# Editing a nanobody against a DUF1904 protein

The target is a DUF1904 domain-containing protein from Pseudobdellovibrionaceae, and the binder is a 112-residue nanobody. All structures and binding effects here are computed, not measured.

Target sequence: MPHIRIRSLSDSAVQDLSASLPTELAKILNTPEDNFTIEKIATTFYRHGKSLPDGEGDPMIEFLWFDRGSEIRDAAAKKVTDLVRQHTTSEYIAVVFANLPPDHYYENGVKF

Starting nanobody: EVQLVESGGGLVQAGGSLRLSCVASGIKLSRFMIAWYRQPPGNERDWVATIYRKKIYYADSVKGRFTVSRDNAKNTLYLQMNSLEPEDTATYYCWDFVYNIWGQGTLVTVSS

Here is the predicted structure of the unmutated complex.
């Protein structure tokens, strides 16, 4: 944990980020590299009545994680933005953090 | 009142051994995501070892010398430290990643 969901980047961009994000974030998050799960979510965004097919909207990177406080969150958001900038010409990159309550996560039916 | 309390630190000669304990109260220790860190005098905290999904990960500097174990009935995490070197001198902390809670630390001093 974290689980990182990536929208509006190409398959190849997400593949590259799946190698760099764990390596670059491990020390920042106090988290071993193989604790990271990375997912591409194919997404069609809609803006002012028009569709933006998958890969054509502004990139959105969502963390599903256990909260580590604002200092770590700010550092992670900056690092993610810097890495994603290498894979897009979009003016905007969104990084979003969704906190799990400590006792709301289960693996194989067991609280984590 | 959730607490992690480390104990077992002290003065030891180079080549010696110590076993540290981390006892949790007010919560059960995370089954799958808990760690040992250390802070050498005048330096930042360094990662030592992590339990994640029943795997145990070690920093290269301690691999083969340190062993993590735990006793769920006692709600306790252990760090067995063998072949201690002066560079292992530090305050040792346990950290429950799910609750983002640190212990107060226990000092280990390794003399040559």
């Amino acid at each position: 944990m974290p689980h990182i969901r990536i929208r509006s980047l190409s398959d190849s961009a997400v593949q590259d980020l799946s190698a760099s994000l764990p390596t670059e974030l491990a020390k920042i998050l106090n988290t071993p590299e193989d604790n990271f799960t990375i997912e591409k979510i194919a997404t069609t965004f809609y803006r002012h009545g028009k569709s933006l097919p998958d890969g054509e909207g502004d990139p959105m990177i969502e963390f599903l994680w256990f909260d580590r406080g604002s200092e770590i969150r700010d550092a992670a958001a900056k690092k993610v933005t810097d890495l994603v900038r290498q894979h897009t010409t979009s003016e905007y990159i969104a990084v979003v953090f969704a906190n799990l309550p400590p006792d709301h996560y289960y693996e194989n039916g067991v609280k984590f | 009142e959730v607490q992690l309390v480390e104990s077992g630190g002290g003065l030891v000669q180079a080549g010696g051994s110590l076993r540290l304990s981390c006892v949790a109260s007010g919560i059960k220790l995370s089954r799958f995501m808990i760690a040992w860190y250390r802070q050498p005098p005048g330096n930042e905290r360094d990662w030592v070892a992590t339990i994640y999904r029943k795997k145990i990960y070690y920093a290269d500097s301690v691999k083969g010398r340190f062993t993590v174990s735990r006793d769920n009935a006692k709600n306790t995490l252990y760090l067995q430290m063998n072949s201690l070197e002066p560079e292992d001198t530090a305050t040792y902390y346990c950290w429950d990643f799910v609750y983002n809670i640190w212990g107060q630390g226990t000092l280990v001093t390794v003399s040559s």

The target's site is mostly loops, including Met1, Asn30 to Pro32, Phe66 to Arg68, Pro102, Asp103, Glu107 and Val110 to Phe112, with Asp34 and Asn35 in a helix. Numbering is sequential along each chain, not by an antibody scheme. Each round edits the parent sequence, the best design so far. Residues are the binder's unless introduced as the target's.

## 1. Tyr52Ser/Tyr57Ile/Phe97Gly/Tyr99Ser

In CDR2, Tyr52 and Tyr57 hydrogen-bond to the target's Met1 backbone and Asp34, respectively. In CDR3, Phe97 and Tyr99 touch target Arg68 and Pro102. Is this variant predicted to bind more tightly than the parent sequence?

No, far more weakly, and no reliable complex emerges. Removing four aromatic rings probably strips away too much contact surface.

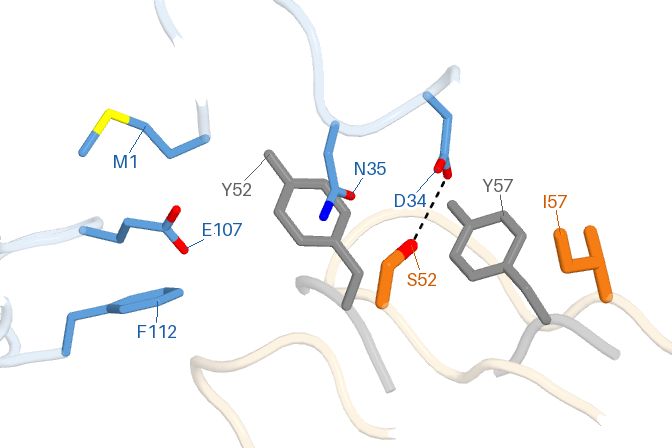
Tyr52Ser/Tyr57Ile near target Met1, Asp34 and Asn35, with old side chains gray, new ones orange and target residues blue. These views use one predicted model apiece and draw its polar contacts as dashes; the description keeps to bonds found in a majority of the models.

## 2. Tyr52Leu

Besides its hydrogen bond, Tyr52 lies against target Asn35 and Phe112. Is predicted binding worse or better with leucine?

Better, and the edit is kept. Leu52 gives up the bond and rests on target Pro32 and Asn35, while Arg53 gains a hydrogen bond to that asparagine. The smaller, nonpolar side chain may let its neighbours settle closer.

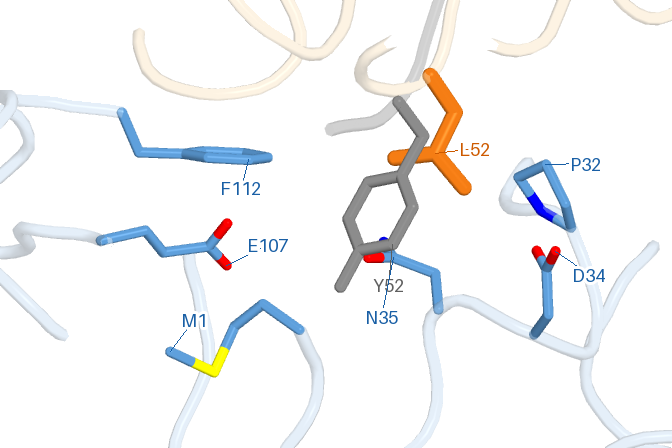
Tyr52Leu near target Met1, Pro32 and Asn35.

## 3. Phe32Tyr/Phe97Tyr

Phe32, in CDR1, touches target Phe112, while Phe97 meets target Met1, Phe66, Arg68 and Phe112. Does the modelled variant bind more tightly than its parent?

No, about as tightly, so the parent stays. Tyr97 hydrogen-bonds to the target's Met1 backbone, but Ser30 and Tyr37 lose their bonds to the target, perhaps cancelling the gain.

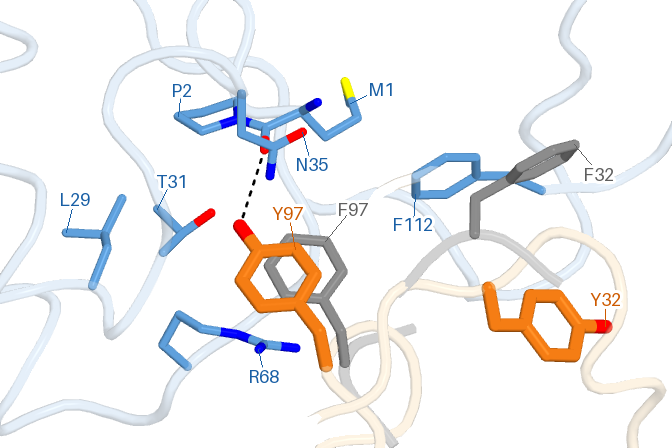
Phe32Tyr/Phe97Tyr near target Met1, Arg68 and Phe112.

## 4. Ile34Gly/Val98Pro

Ile34 makes no lasting target contact, and Val98 nestles against target Phe66, Pro102 and Phe112. What do these edits do to predicted binding?

They improve it, and both carry forward. Pro98 keeps the same partners and Gly34 has none. Proline may stiffen CDR3 in a useful shape, though this round cannot separate the two edits.

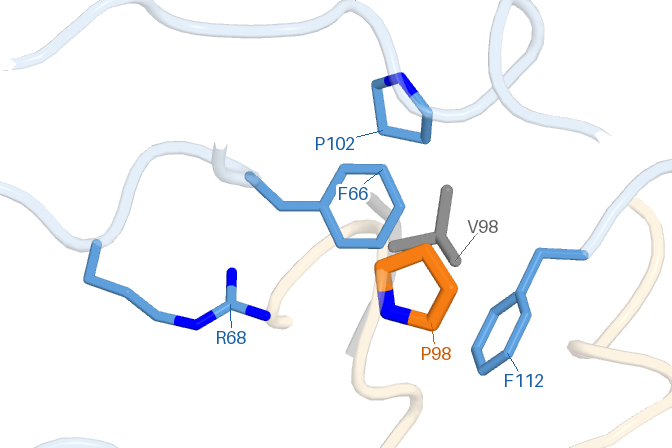
Val98Pro among target Phe66, Pro102 and Phe112.

## 5. Tyr99Val/Asn100Arg

Tyr99 rests on target Pro102, and Asn100 on target Arg68. Is tighter binding expected?

No, much weaker binding, without a dependable pose. Valine offers less surface than tyrosine, and the new arginine may be repelled by the target's Arg68.

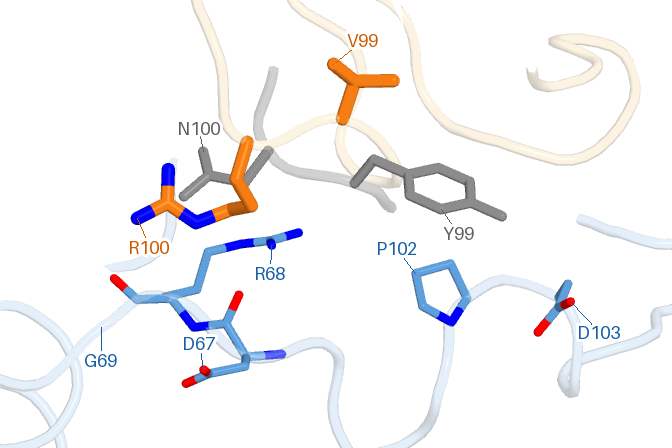
Tyr99Val/Asn100Arg laid onto the parent's pose, near target Arg68 and Pro102.

## 6. Trp95His/Phe97Tyr

In CDR3, Trp95 touches target Asn30, and Phe97 touches target Met1, Thr31, Phe66 and Arg68. Is computed binding worse or better?

Better, making this the parent sequence. His95 only grazes target Asn30, but Tyr97 reaches it and hydrogen-bonds to the target's Met1 backbone. Pro98 adds a backbone bond to target Arg68. The new bonds may help, although Tyr97 brought no net gain in round 3's pairing.

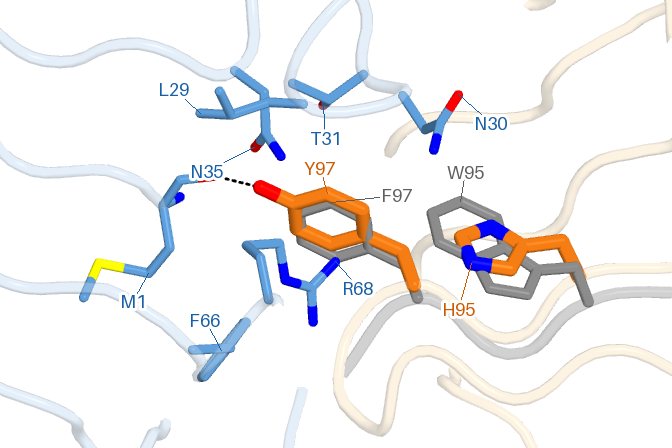
Trp95His/Phe97Tyr near target Met1, Asn30 and Arg68.

## 7. Met33Phe

Met33, in CDR1, contacts target Thr31 and Phe112. Is phenylalanine predicted to bind more tightly?

No, about equally, and it is set aside. The ring also reaches target Pro32, but that extra contact apparently adds little.

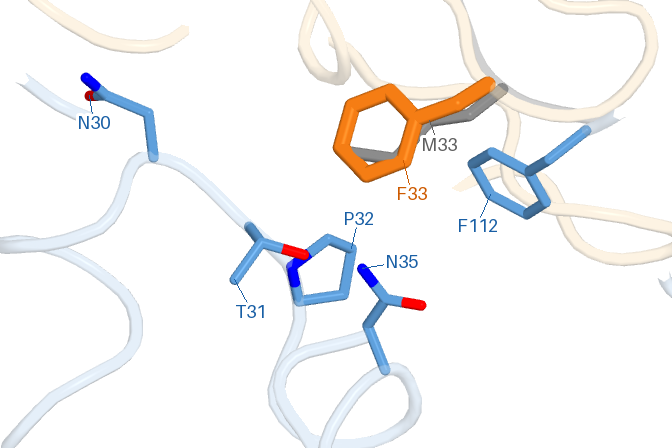
Met33Phe near target Thr31, Pro32 and Phe112.

## 8. Arg53Gly/Tyr97Met

Arg53, in CDR2, bonds to target Asn35 and forms a salt bridge with target Glu107. Tyr97 bridges target Met1 and Arg68. How does predicted binding respond?

It suffers badly, and the binder cannot be placed with confidence. Glycine cannot make the salt bridge and methionine lacks the ring and hydroxyl, so either loss could matter.

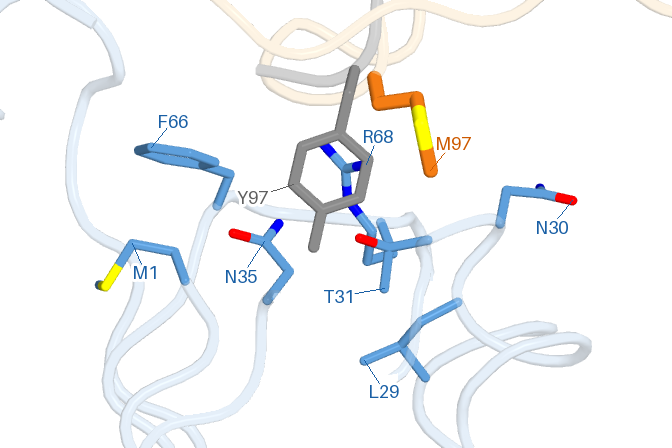
Tyr97Met laid onto the parent's pose, near target Met1, Phe66 and Arg68.

## 9. Leu52Ile/Tyr57Ala/Tyr97His/Asn100Glu

Leu52 and Tyr57 both meet target Pro32 and Asp34, Tyr97 bonds to target Met1 and Arg68, and Asn100 touches that arginine. Is the variant expected to bind more tightly?

No, far more weakly. Ile52 and Ala57 lose target Asp34, His97 loses both hydrogen bonds, and Glu100 forms no salt bridge, merely brushing target Asp67. New contacts elsewhere apparently cannot compensate.

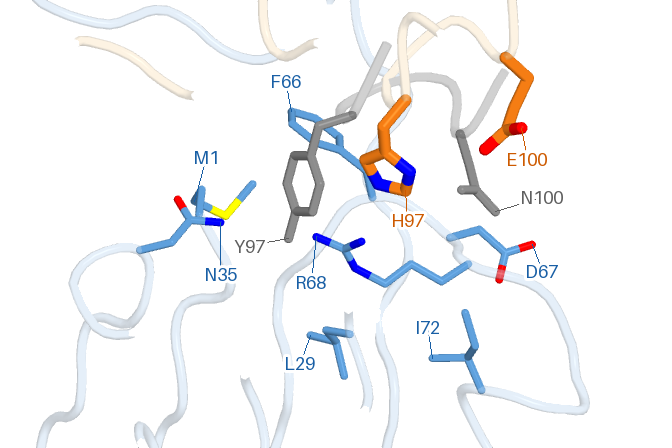
Tyr97His/Asn100Glu near target Phe66, Asp67 and Arg68.

## 10. Tyr99Arg

Tyr99 sits against target Pro102. Is modelled binding worse or better with arginine?

Worse. Arg99 touches the same proline, so the contacts do not explain the drop. A flat aromatic ring may suit proline better than a flexible, charged chain does.

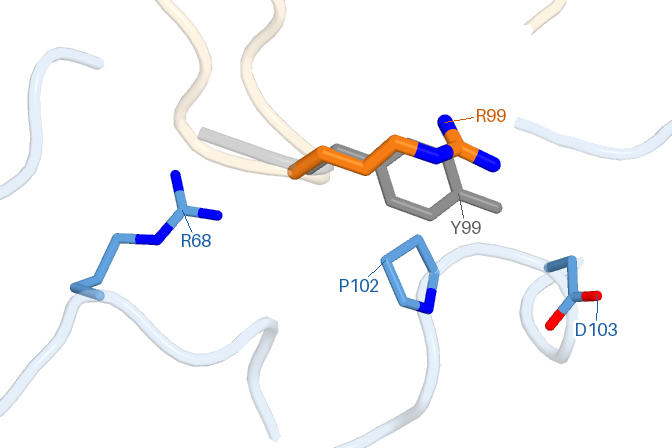
Tyr99Arg near target Pro102 and Asp103.

## 11. Phe32Ile/Tyr57Ile/Tyr97Val/Asn100Gln

Phe32 covers target Val110 and Phe112. Tyr57 bonds to target Asp34, Tyr97 to target Met1 and Arg68, and Asn100 touches that arginine. Does the computed variant hold the target more tightly?

No, much less tightly. Gln100 keeps its contact, but Ile32 leaves target Val110, Ile57 loses the hydrogen bond, and Val97 hardly reaches the target. Branched aliphatic side chains seem poor substitutes for this set of rings.

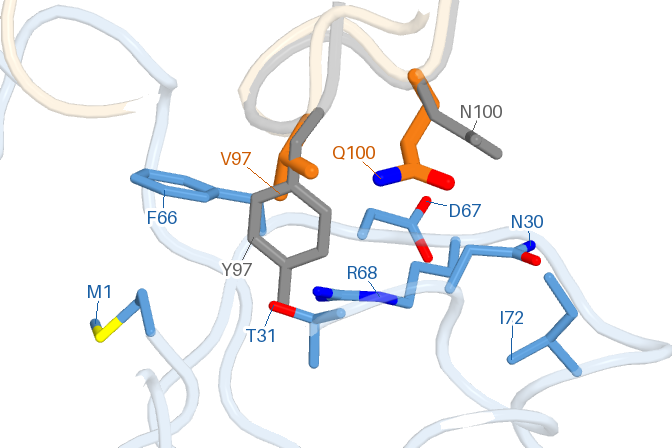
Tyr97Val/Asn100Gln near target Asn30, Phe66 and Arg68.

## 12. Ser30Ile/Arg31Ser/Pro98Phe/Tyr99Phe

In CDR1, Ser30 and Arg31 hydrogen-bond to the target's Phe112 backbone. Pro98 and Tyr99 both touch target Pro102. What happens to predicted binding?

It falls sharply, with no trustworthy pose. Isoleucine lacks serine's hydroxyl and phenylalanine may crowd the space at 98, but no edit can be singled out.

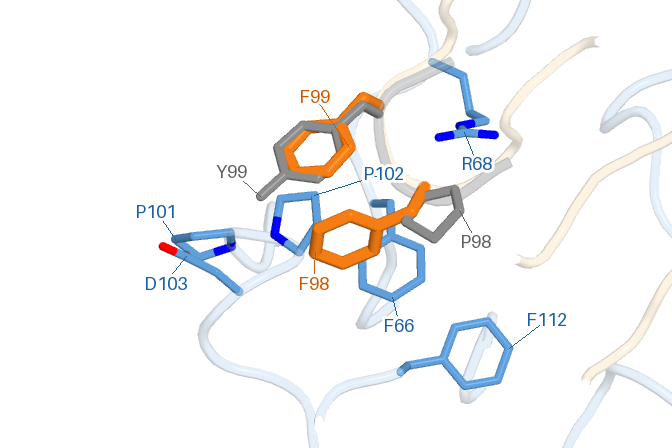
Pro98Phe/Tyr99Phe laid onto the parent's pose, near target Phe66, Pro102 and Phe112.

## 13. Leu52Met/Arg53Glu/Tyr97Lys/Pro98Met

Leu52 and Arg53 meet target Asn35, and Arg53 pairs with target Glu107. Tyr97 and Pro98 contact target Phe66 and Arg68. Is binding predicted to tighten?

No, it weakens greatly, and no convincing complex forms. Charge may contribute, since Glu53 would face the target's Glu107 and Lys97 its Arg68.

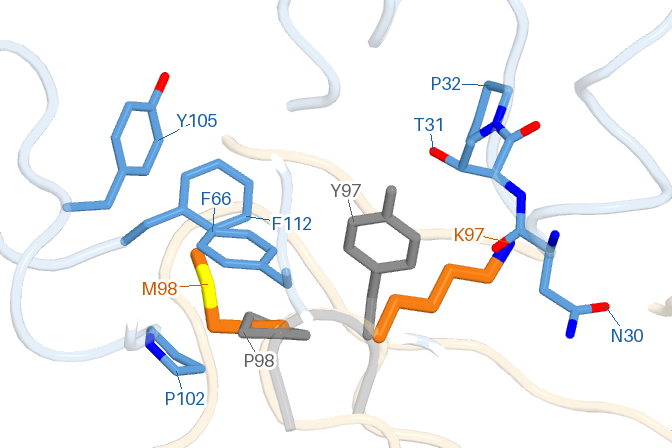
Tyr97Lys/Pro98Met laid onto the parent's pose, near target Phe66, Pro102 and Phe112.

## 14. Phe32Tyr/Tyr99Arg

Phe32 lies on target Val110 and Phe112, and Tyr99 on target Pro102. Is expected binding worse or better?

Neither, so the parent stays. Tyr32 adds a hydrogen bond to the target's Glu107 backbone, and Arg99 forms a salt bridge with target Asp103. Since Tyr99Arg alone was worse, Tyr32 seems to offset its cost.

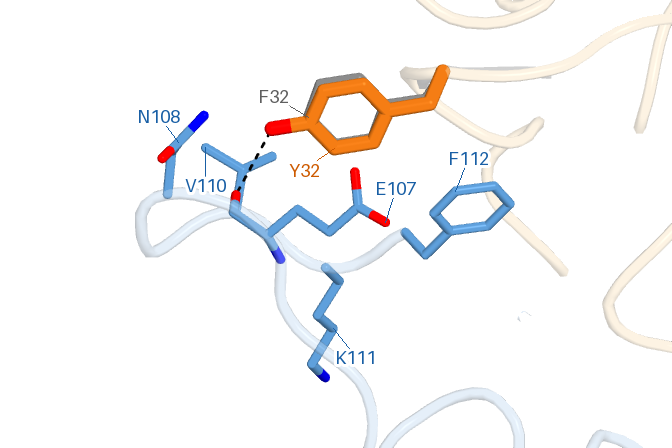
Phe32Tyr near target Glu107, Val110 and Phe112.

## 15. Pro98Val

Pro98 fits against target Phe66, Pro102 and Phe112, and its backbone bonds to target Arg68. Does the model bind more tightly with valine restored?

No, far less tightly, and its pose becomes uncertain. This single edit shows that the current parent depends on proline, plausibly because the ring restrains the loop.

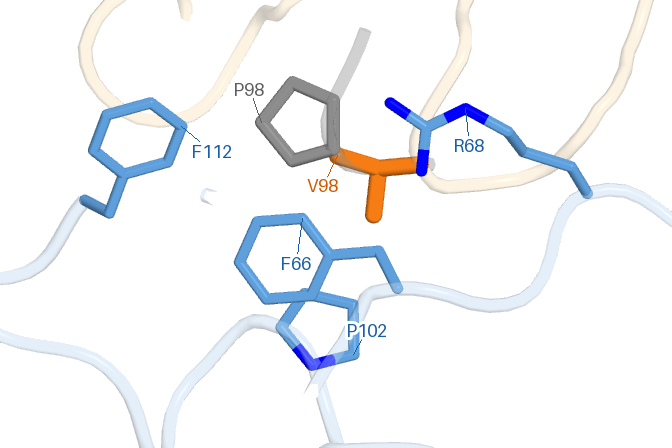
Pro98Val among target Phe66, Arg68, Pro102 and Phe112.

## 16. Arg31Gln/Phe32Tyr/Met33Phe/His95Trp

Arg31 and Phe32 contact target Val110 and Phe112, Met33 touches target Thr31 and Phe112, and His95 skims target Asn30. What is the predicted effect on binding?

It improves, and all four edits are kept. Gln31 preserves the backbone bond to target Phe112, Tyr32 bonds to the target's Glu107 backbone, Phe33 adds target Pro32, and Trp95 rests on target Asn30. Together these may outweigh the loss of Pro98's backbone bond.

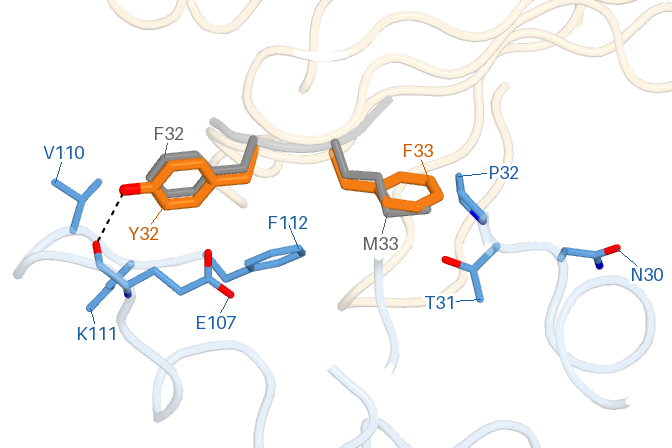
Phe32Tyr/Met33Phe near target Pro32, Glu107 and Phe112.

## 17. Tyr32Arg/Tyr57Asn

Tyr32 bonds to the target's Glu107 backbone. Tyr57 touches target Pro32 and bonds to target Asp34. Is this variant predicted to bind more tightly?

No, far more weakly. Arg32 keeps its bond and gains a salt bridge with target Glu107, but Asn57 loses steady contact, and Thr50 leaves target Pro32. Those CDR2 losses are a plausible cause, though neither edit is tested alone.

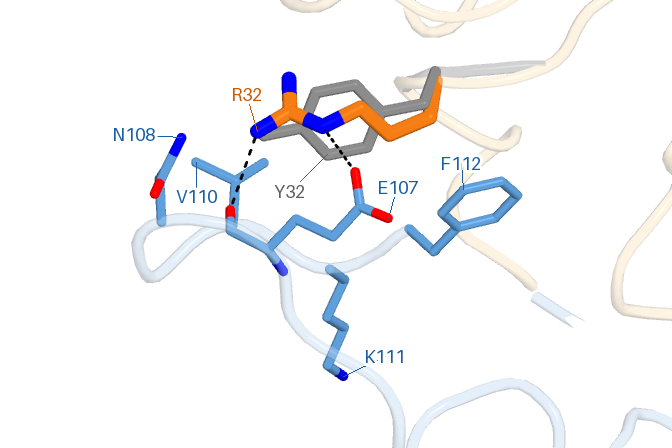
Tyr32Arg near target Glu107, Val110 and Phe112.

## What does this target want from a binder?

The best design comes from round 16. It has a confidently modelled interface and is predicted to bind far better than the starting nanobody.

Final nanobody: EVQLVESGGGLVQAGGSLRLSCVASGIKLSQYFGAWYRQPPGNERDWVATILRKKIYYADSVKGRFTVSRDNAKNTLYLQMNSLEPEDTATYYCWDYPYNIWGQGTLVTVSS

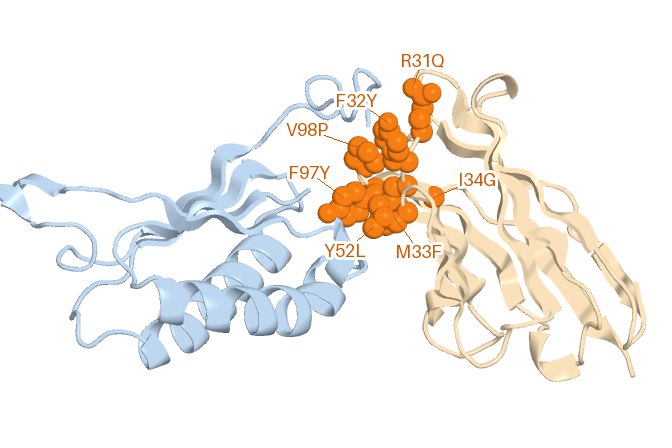
The final complex, with the target pale blue, the binder pale orange and side chains that differ from the start as orange spheres.

In CDR3, the predictions favor proline at 98 against target Phe66, Pro102 and Phe112, with tyrosine at 99 on that same proline. Single edits support both choices. Tyrosine at 97 links the target's Met1 backbone and Arg68.

In CDR2, they favor leucine over tyrosine at 52, also tested alone. Arg53 supplies a positive charge for target Glu107, and Tyr57 a ring and hydroxyl for target Pro32 and Asp34. In CDR1, positions 30 and 31 bond to the target's Phe112 backbone, while aromatics at 32 and 33 cover its side chain. Support for these other positions comes mainly from combined edits.

The predictions disfavor variants that give up the rings at 57, 97 or 99, replace Pro98, or set like charges face to face. An added contact or salt bridge does not by itself ensure better predicted binding.